# Reading a minibinder interface on a condensation domain-containing protein

The starting design is a 66-residue minibinder against a condensation domain-containing protein from Actinomycetes. All structures and binding effects here are computed, and none is measured in a laboratory.

Target sequence: MLPLTTFDRVELTASQRGNWVARKLAPESSVFCAGQLIWLDGPVDPALFASSVSAVFAETDALRVRFGDDDGVPFQYVDTTTTLSTKIVDIGHGDDQIRVLARGQLTAAPAASAGEPTTNSTLVRRENGTWAWILITDILLVDGYSISLFIRRVAEVY

Starting binder: MFDLLYIKNGKFDKKDKKEKEKIEKRAEELYEEAKKSDAEIIIVIAVPKPDGKDGYLIILIEIWLN

Co-folded model of the target and the binder:
Amino acid sequence: MLPLTTFDRVELTASQRGNWVARKLAPESSVFCAGQLIWLDGPVDPALFASSVSAVFAETDALRVRFGDDDGVPFQYVDTTTTLSTKIVDIGHGDDQIRVLARGQLTAAPAASAGEPTTNSTLVRRENGTWAWILITDILLVDGYSISLFIRRVAEVY
Amino acid sequence: MFDLLYIKNGKFDKKDKKEKEKIEKRAEELYEEAKKSDAEIIIVIAVPKPDGKDGYLIILIEIWLN
């Protein structure tokens, strides 16, 4: 692992600085997270899908941005050592159970990520044998359009 | 919000009216069911199946914000 000071540092934009300050004041708030529940309509190999998620994440710098501060002056950088693994829950769930699970992951994400931006990925088997994909992202890093492009890219690589 | 996106490929852009109609019908069915949820944004994507298999994987995305 490279030390933090060896990554290329970039200043924050004005809106990013506001978001950075808000996160520092409420680090466990889920207001900075967005949840995506992705219903995969058709047969899917969950292991292959999970590896496709990892591959696309590795090419997606925006999701690997981290923040630091130098004597109160914030900066951002891409941590190229960050990876994403997808948890595979191979037990059939009802769709309402899956929606509850997705909501719970969204609420829990800030506590699990104290001090780091978070991206979480889970595949859950439905009762009908197909899969649902729960993706939790940080809205300080990506917006809804950008995350939809990420999801599309995963499906294309798969 | 409802977006239906197709991945364009030379082979799958060829006119197969029945396949396109099946995808659109299935996407609309999924969208109508998803509307019953409290999702803030709904996106539907159709992508070709992997490994050269025929047909499409249809993906419905429900998005929540706090």

The binder's second strand pairs with a target strand: Ile58, Leu60, Glu62 and Trp64 form backbone hydrogen bonds with target Asp41, Trp39, Leu37 and Gly35, respectively. Its first strand rests Ile45 and Val47 against a target helix at Arg152 and Ala155. Salt bridges join binder Arg26, Asp38 and Glu62 to target Asp41, Arg103 and Arg99, respectively.

Each mutant carries replacements in the binder and is compared with the incumbent, the best design so far.

## 1. V47M/L60Q

V47M/L60Q ranks far worse than the starting design. Val47 normally meets target Ala155, and Leu60 lies against target Trp39. The mutant has no reliable pose, so its contacts are unknown. Methionine may crowd the helix, or polar glutamine may cover the tryptophan poorly.

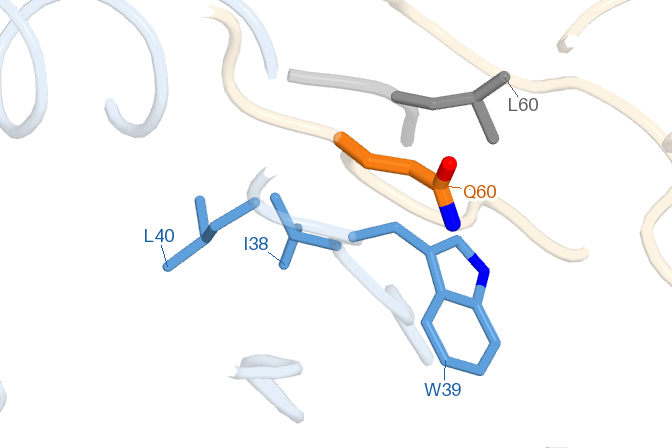
L60Q near target Ile38, Trp39 and Leu40, overlaid on the earlier pose, with the old side chain gray, the new one orange and target residues blue. Dashes in these pictures mark polar contacts in a single prediction; only those that persist from model to model count as bonds in the text.

## 2. I58M/I59V

I58M/I59V is predicted to weaken binding, and its placement is uncertain. In the incumbent, Ile58 pairs with target Asp41 while Ile59 contacts target Ile38 and Leu40. Methionine favors strands less than isoleucine does, and valine fills less space, so either could loosen this stretch.

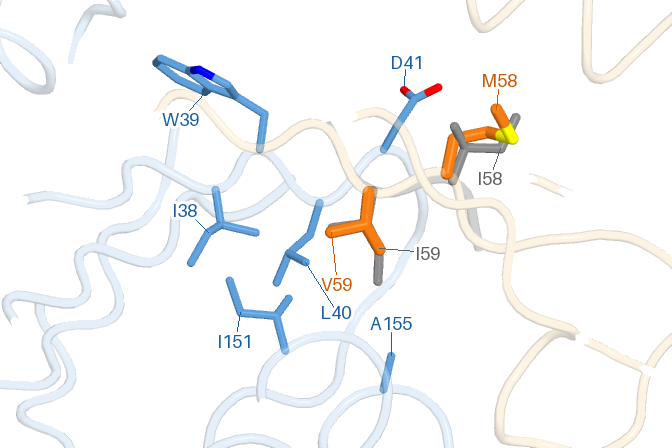
I58M/I59V beside target Ile38, Trp39, Leu40 and Asp41.

## 3. W64Y/L65F

With W64Y/L65F, the modelled interaction gets stronger, and this mutant becomes the incumbent. Tyr64 keeps the backbone bond to target Gly35 and the contact with Arg103, but gives up tryptophan's contacts with target Leu37 and Ala102. Phe65 stays on target Ala34 and also reaches Ile139. That added hydrophobic contact is a plausible benefit, although the two replacements are not tested separately.

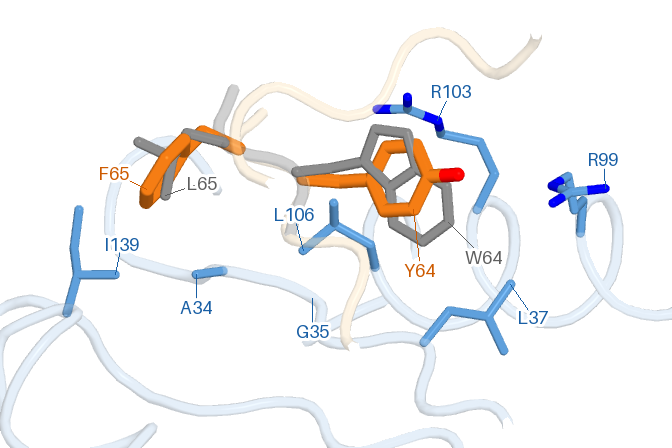
W64Y/L65F with target Ala34, Gly35, Leu37, Arg103 and Ile139.

## 4. K49D/Y64F

K49D/Y64F ranks worse. Lys49 only grazes target Pro43, and aspartate in this loop finds no lasting partner. Phe64, lacking the hydroxyl, adds contacts with target Leu37 and Leu106. Its neighbor Phe65 gains a backbone hydrogen bond to target Arg103 but leaves Ile139. That loss may matter, as may the charge reversal at 49.

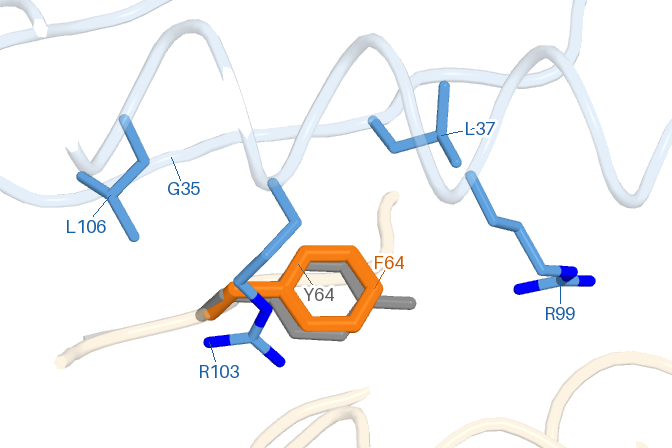
Y64F among target Gly35, Leu37, Arg103 and Leu106.

## 5. I45F/K49L

I45F/K49L is predicted to strengthen binding, and both replacements are carried forward. Where Ile45 meets only target Arg152, Phe45 spreads across Ile151, Arg152 and Ala155. Leu49 settles against target Pro43, and binder Arg26 now lies closely against target Asp41. Both new side chains cover nonpolar surface, which probably explains the gain.

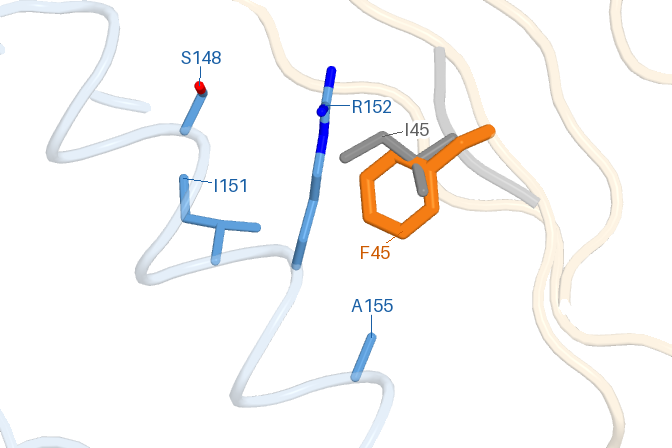
I45F facing target Ser148, Ile151, Arg152 and Ala155.

## 6. L4V/L30F/E62R

The modelled interaction gets much weaker with L4V/L30F/E62R, and no dependable pose emerges. In the incumbent, Leu4 is off the interface, Leu30 touches target Asp41, and Glu62 hydrogen-bonds to target Trp39 and forms a salt bridge with Arg99. Arginine at 62 would set like charges together, making it the leading suspect, though the bulkier Phe30 could contribute.

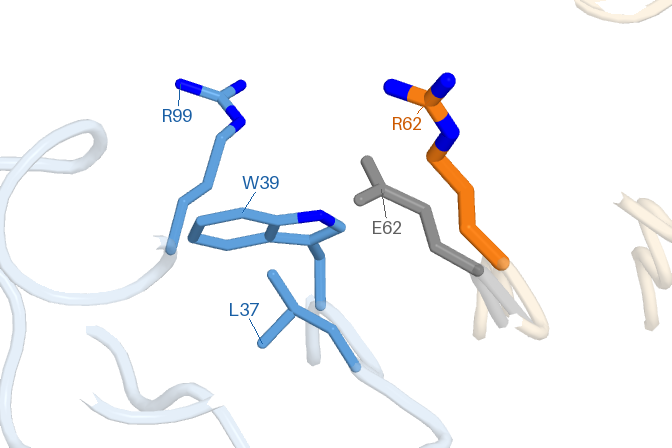
E62R near target Leu37, Trp39 and Arg99.

## 7. R26K/I58R/I63N

R26K/I58R/I63N ranks far worse, without a trustworthy placement. Arg26 and Ile58 both engage target Asp41 in the incumbent, while Ile63 lightly brushes target Gly35 and Gln36. Lysine preserves the charge at 26, but replacing two strand-favoring isoleucines with polar residues may destabilize the pairing strand.

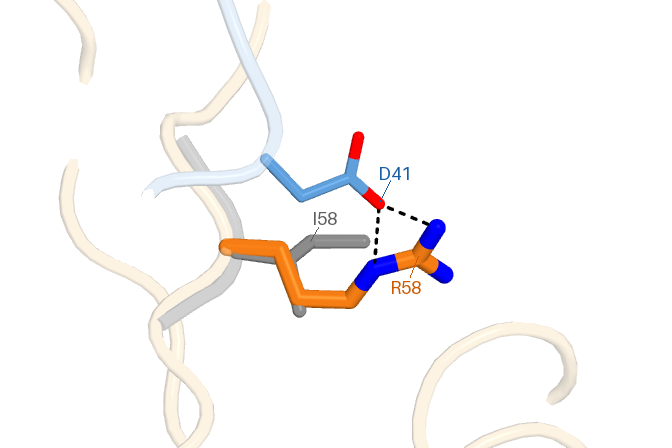
I58R beside target Asp41.

## 8. L60F/I63M

L60F/I63M is predicted to weaken binding greatly. Phe60 retains leucine's backbone bond and side-chain contact with target Trp39, and the longer Met63 extends to target Gln36, Gly144 and Ser148. These contacts do not explain the result: touching more of the target is no guarantee of a better design.

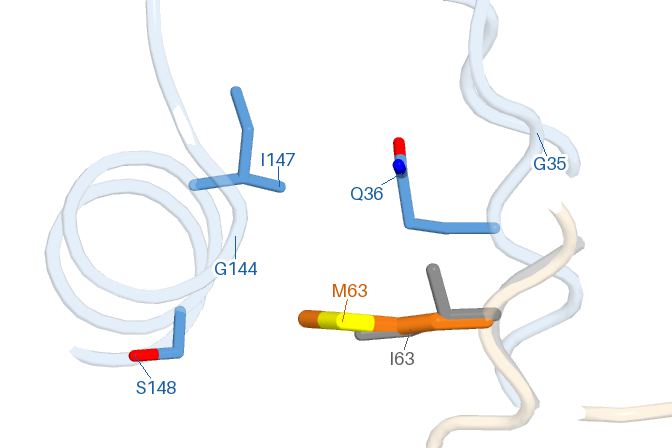
I63M with target Gln36, Gly144 and Ser148.

## 9. Y6L/L60I

Y6L/L60I leaves predicted binding about the same, so the incumbent stays. Position 6 makes no steady contact either way, and Ile60 engages target Trp39 just as leucine does. Binder Ile7 picks up target Glu156, while Arg26 fits less snugly against target Asp41. Position 60 appears to tolerate a similarly sized aliphatic side chain.

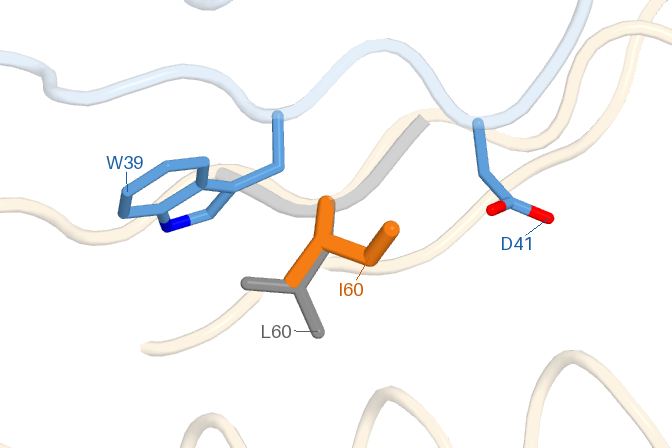
L60I next to target Trp39 and Asp41.

## 10. E33N/I43F/F45N

E33N/I43F/F45N ranks worse. Asn33, in the binder's helix, gains only a glancing contact with target Arg99, and Phe43 loses isoleucine's light touch on target Ser148 and Arg152. Small, polar Asn45 abandons target Ile151, Arg152 and Ala155 altogether, which is the likeliest cost.

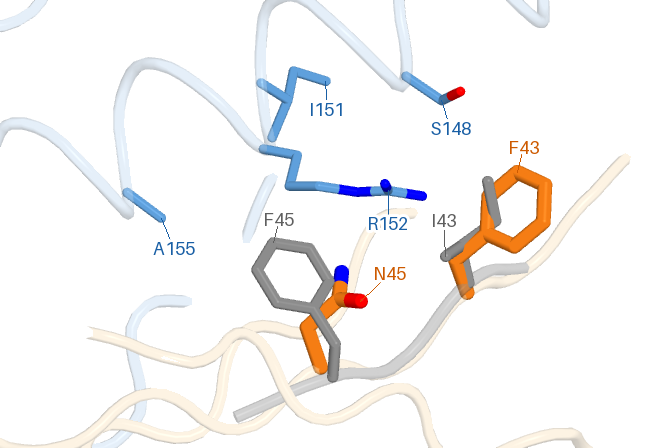
I43F/F45N opposite target Ser148, Ile151, Arg152 and Ala155.

## 11. L4E/F45A

Under L4E/F45A, the modelled interaction gets weaker. Neither residue at position 4 holds a target contact. Ala45 still meets target Arg152 but cannot reach Ile151 or Ala155, suggesting that position 45 needs size as well as nonpolar character.

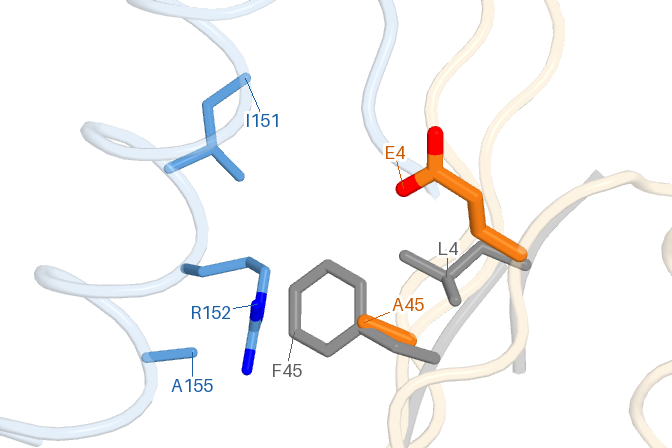
F45A facing target Ile151, Arg152 and Ala155.

## 12. D3N/Y6K/P50K

D3N/Y6K/P50K ranks better and takes over as the incumbent. Position 3 remains off the interface, and Lys6 just skims target Arg152. Lys50 keeps proline's contact with target Tyr158 and adds hydrogen bonds to the target backbone at Glu156, Val157 and Tyr158. Lysine suits the exposed carbonyls at a helix end, so it may drive the gain, though it is not tested alone.

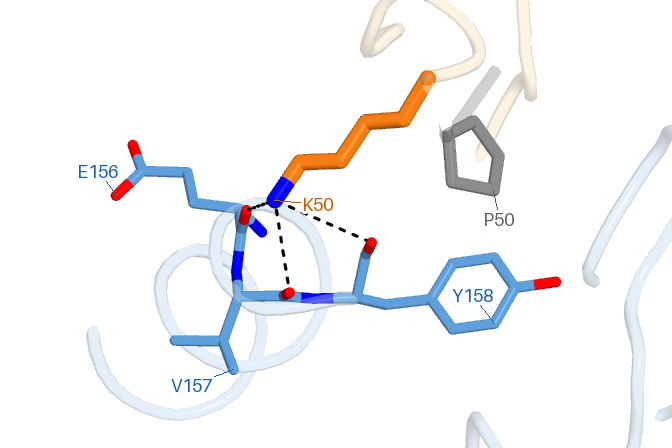
P50K beside target Glu156, Val157 and Tyr158.

## 13. F45D/I63L

F45D/I63L is predicted to weaken binding. Asp45 forms a salt bridge with target Arg152 but loses Ile151 and Ala155. Leu63 contacts target Gln36 as isoleucine does. Binder Ser37 and Val47 gain target Arg99 and Arg152, respectively, while Lys50 loses its bond to target Glu156. The charge pair seems a poor exchange for the ring's hydrophobic coverage.

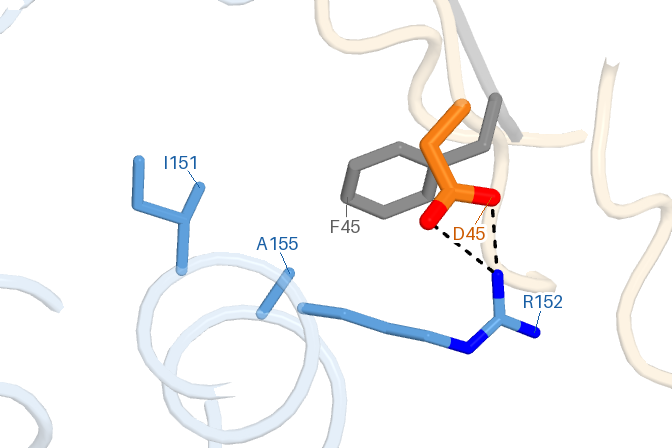
F45D with target Ile151, Arg152 and Ala155.

## 14. D38G/F45P

D38G/F45P ranks worse. Gly38 forfeits the loop's salt bridge with target Arg103. Pro45 touches only target Arg152, and proline generally fits strands poorly. Despite some new contacts elsewhere, binder Leu60 and Phe65 slip off target Trp39 and Ile139. Either replacement could be responsible.

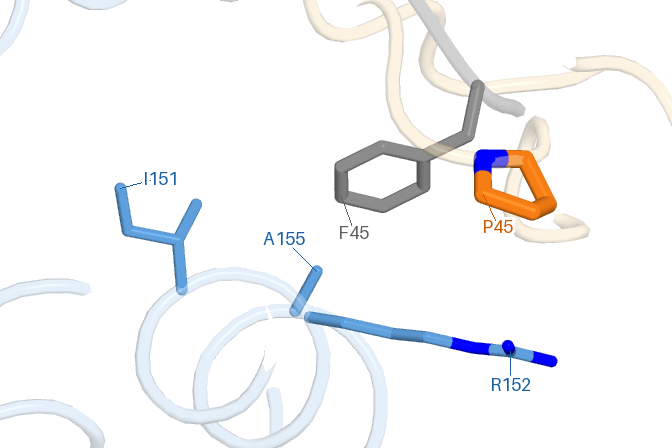
F45P against target Ile151, Arg152 and Ala155.

## 15. A34P/I43V

A34P/I43V makes the modelled interaction much weaker. Pro34 loses alanine's faint contact with target Arg99, and Val43 brushes target Ser148 but no longer Arg152. Binder Tyr64 gains contact with target Gly35, but Phe45 leaves target Ala155 and Asn66 loses a hydrogen bond to target Leu106. Such modest shifts hardly explain so large a drop; proline may be disrupting the binder's helix.

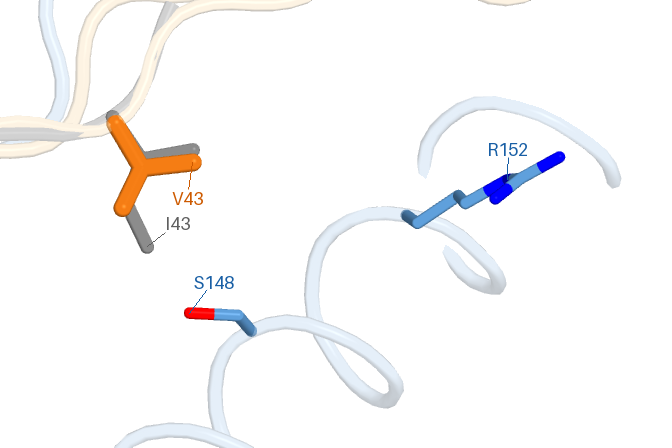
I43V near target Ser148 and Arg152.

## 16. L5I/N9I/G52E

L5I/N9I/G52E ranks worse. None of these loop positions holds a steady target contact, before or after. Yet binder Phe45 loses target Ala155, and Lys50 loses its bond to target Glu156. Asparagine and glycine often support tight turns, so replacing them may disturb the interface indirectly.

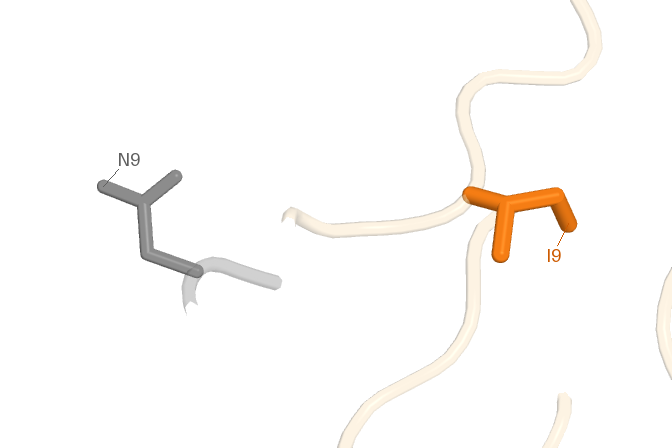
N9I, with the old binder overlaid on the new pose and no target residue close enough to draw.

## What this target wants from a binder

The best design is mutant 12, carrying D3N/Y6K/I45F/K49L/P50K/W64Y/L65F. It ranks far better than the start, and its interface is predicted with confidence.

Final binder: MFNLLKIKNGKFDKKDKKEKEKIEKRAEELYEEAKKSDAEIIIVFAVPLKDGKDGYLIILIEIYFN

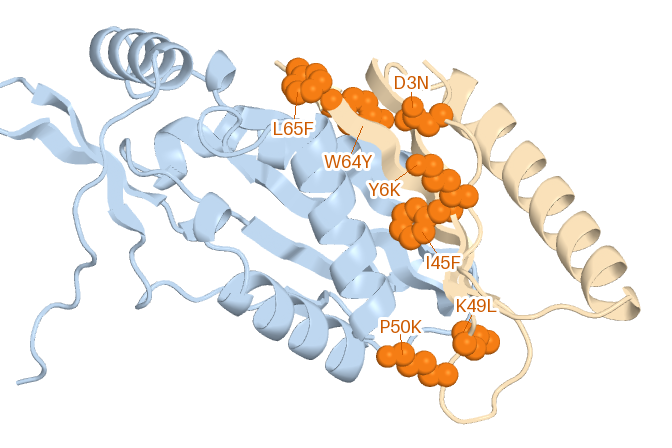
The final complex, with the target pale blue, the binder pale orange and side chains that differ from the start as orange spheres.

The predictions favor a binder strand paired along target Gly35 to Asp41, with branched aliphatic side chains at binder positions 57 to 61 and 63. Leucine or isoleucine serves at 60, against target Trp39. At the strand's end, they favor Tyr64 against target Arg103 together with Phe65 on target Ala34 and Ile139.

Binder position 45 is best filled by a large hydrophobic ring spanning target Ile151, Arg152 and Ala155, since every mutant that replaces Phe45 ranks worse. Nearby, the favored design has leucine at 49 on target Pro43 and lysine at 50 to cap the target helix. Complementary charges complete the interface: binder Lys8, Arg26, Asp38 and Glu62 pair with target Glu156, Asp41, Arg103 and Arg99, respectively.

Because replacements come in groups, individual blame remains an inference. With that caution, the predictions argue against small or polar residues at 45, polar substitutes for the pairing strand's aliphatic residues, a positive charge at 62, and proline in the binder's helix or first strand.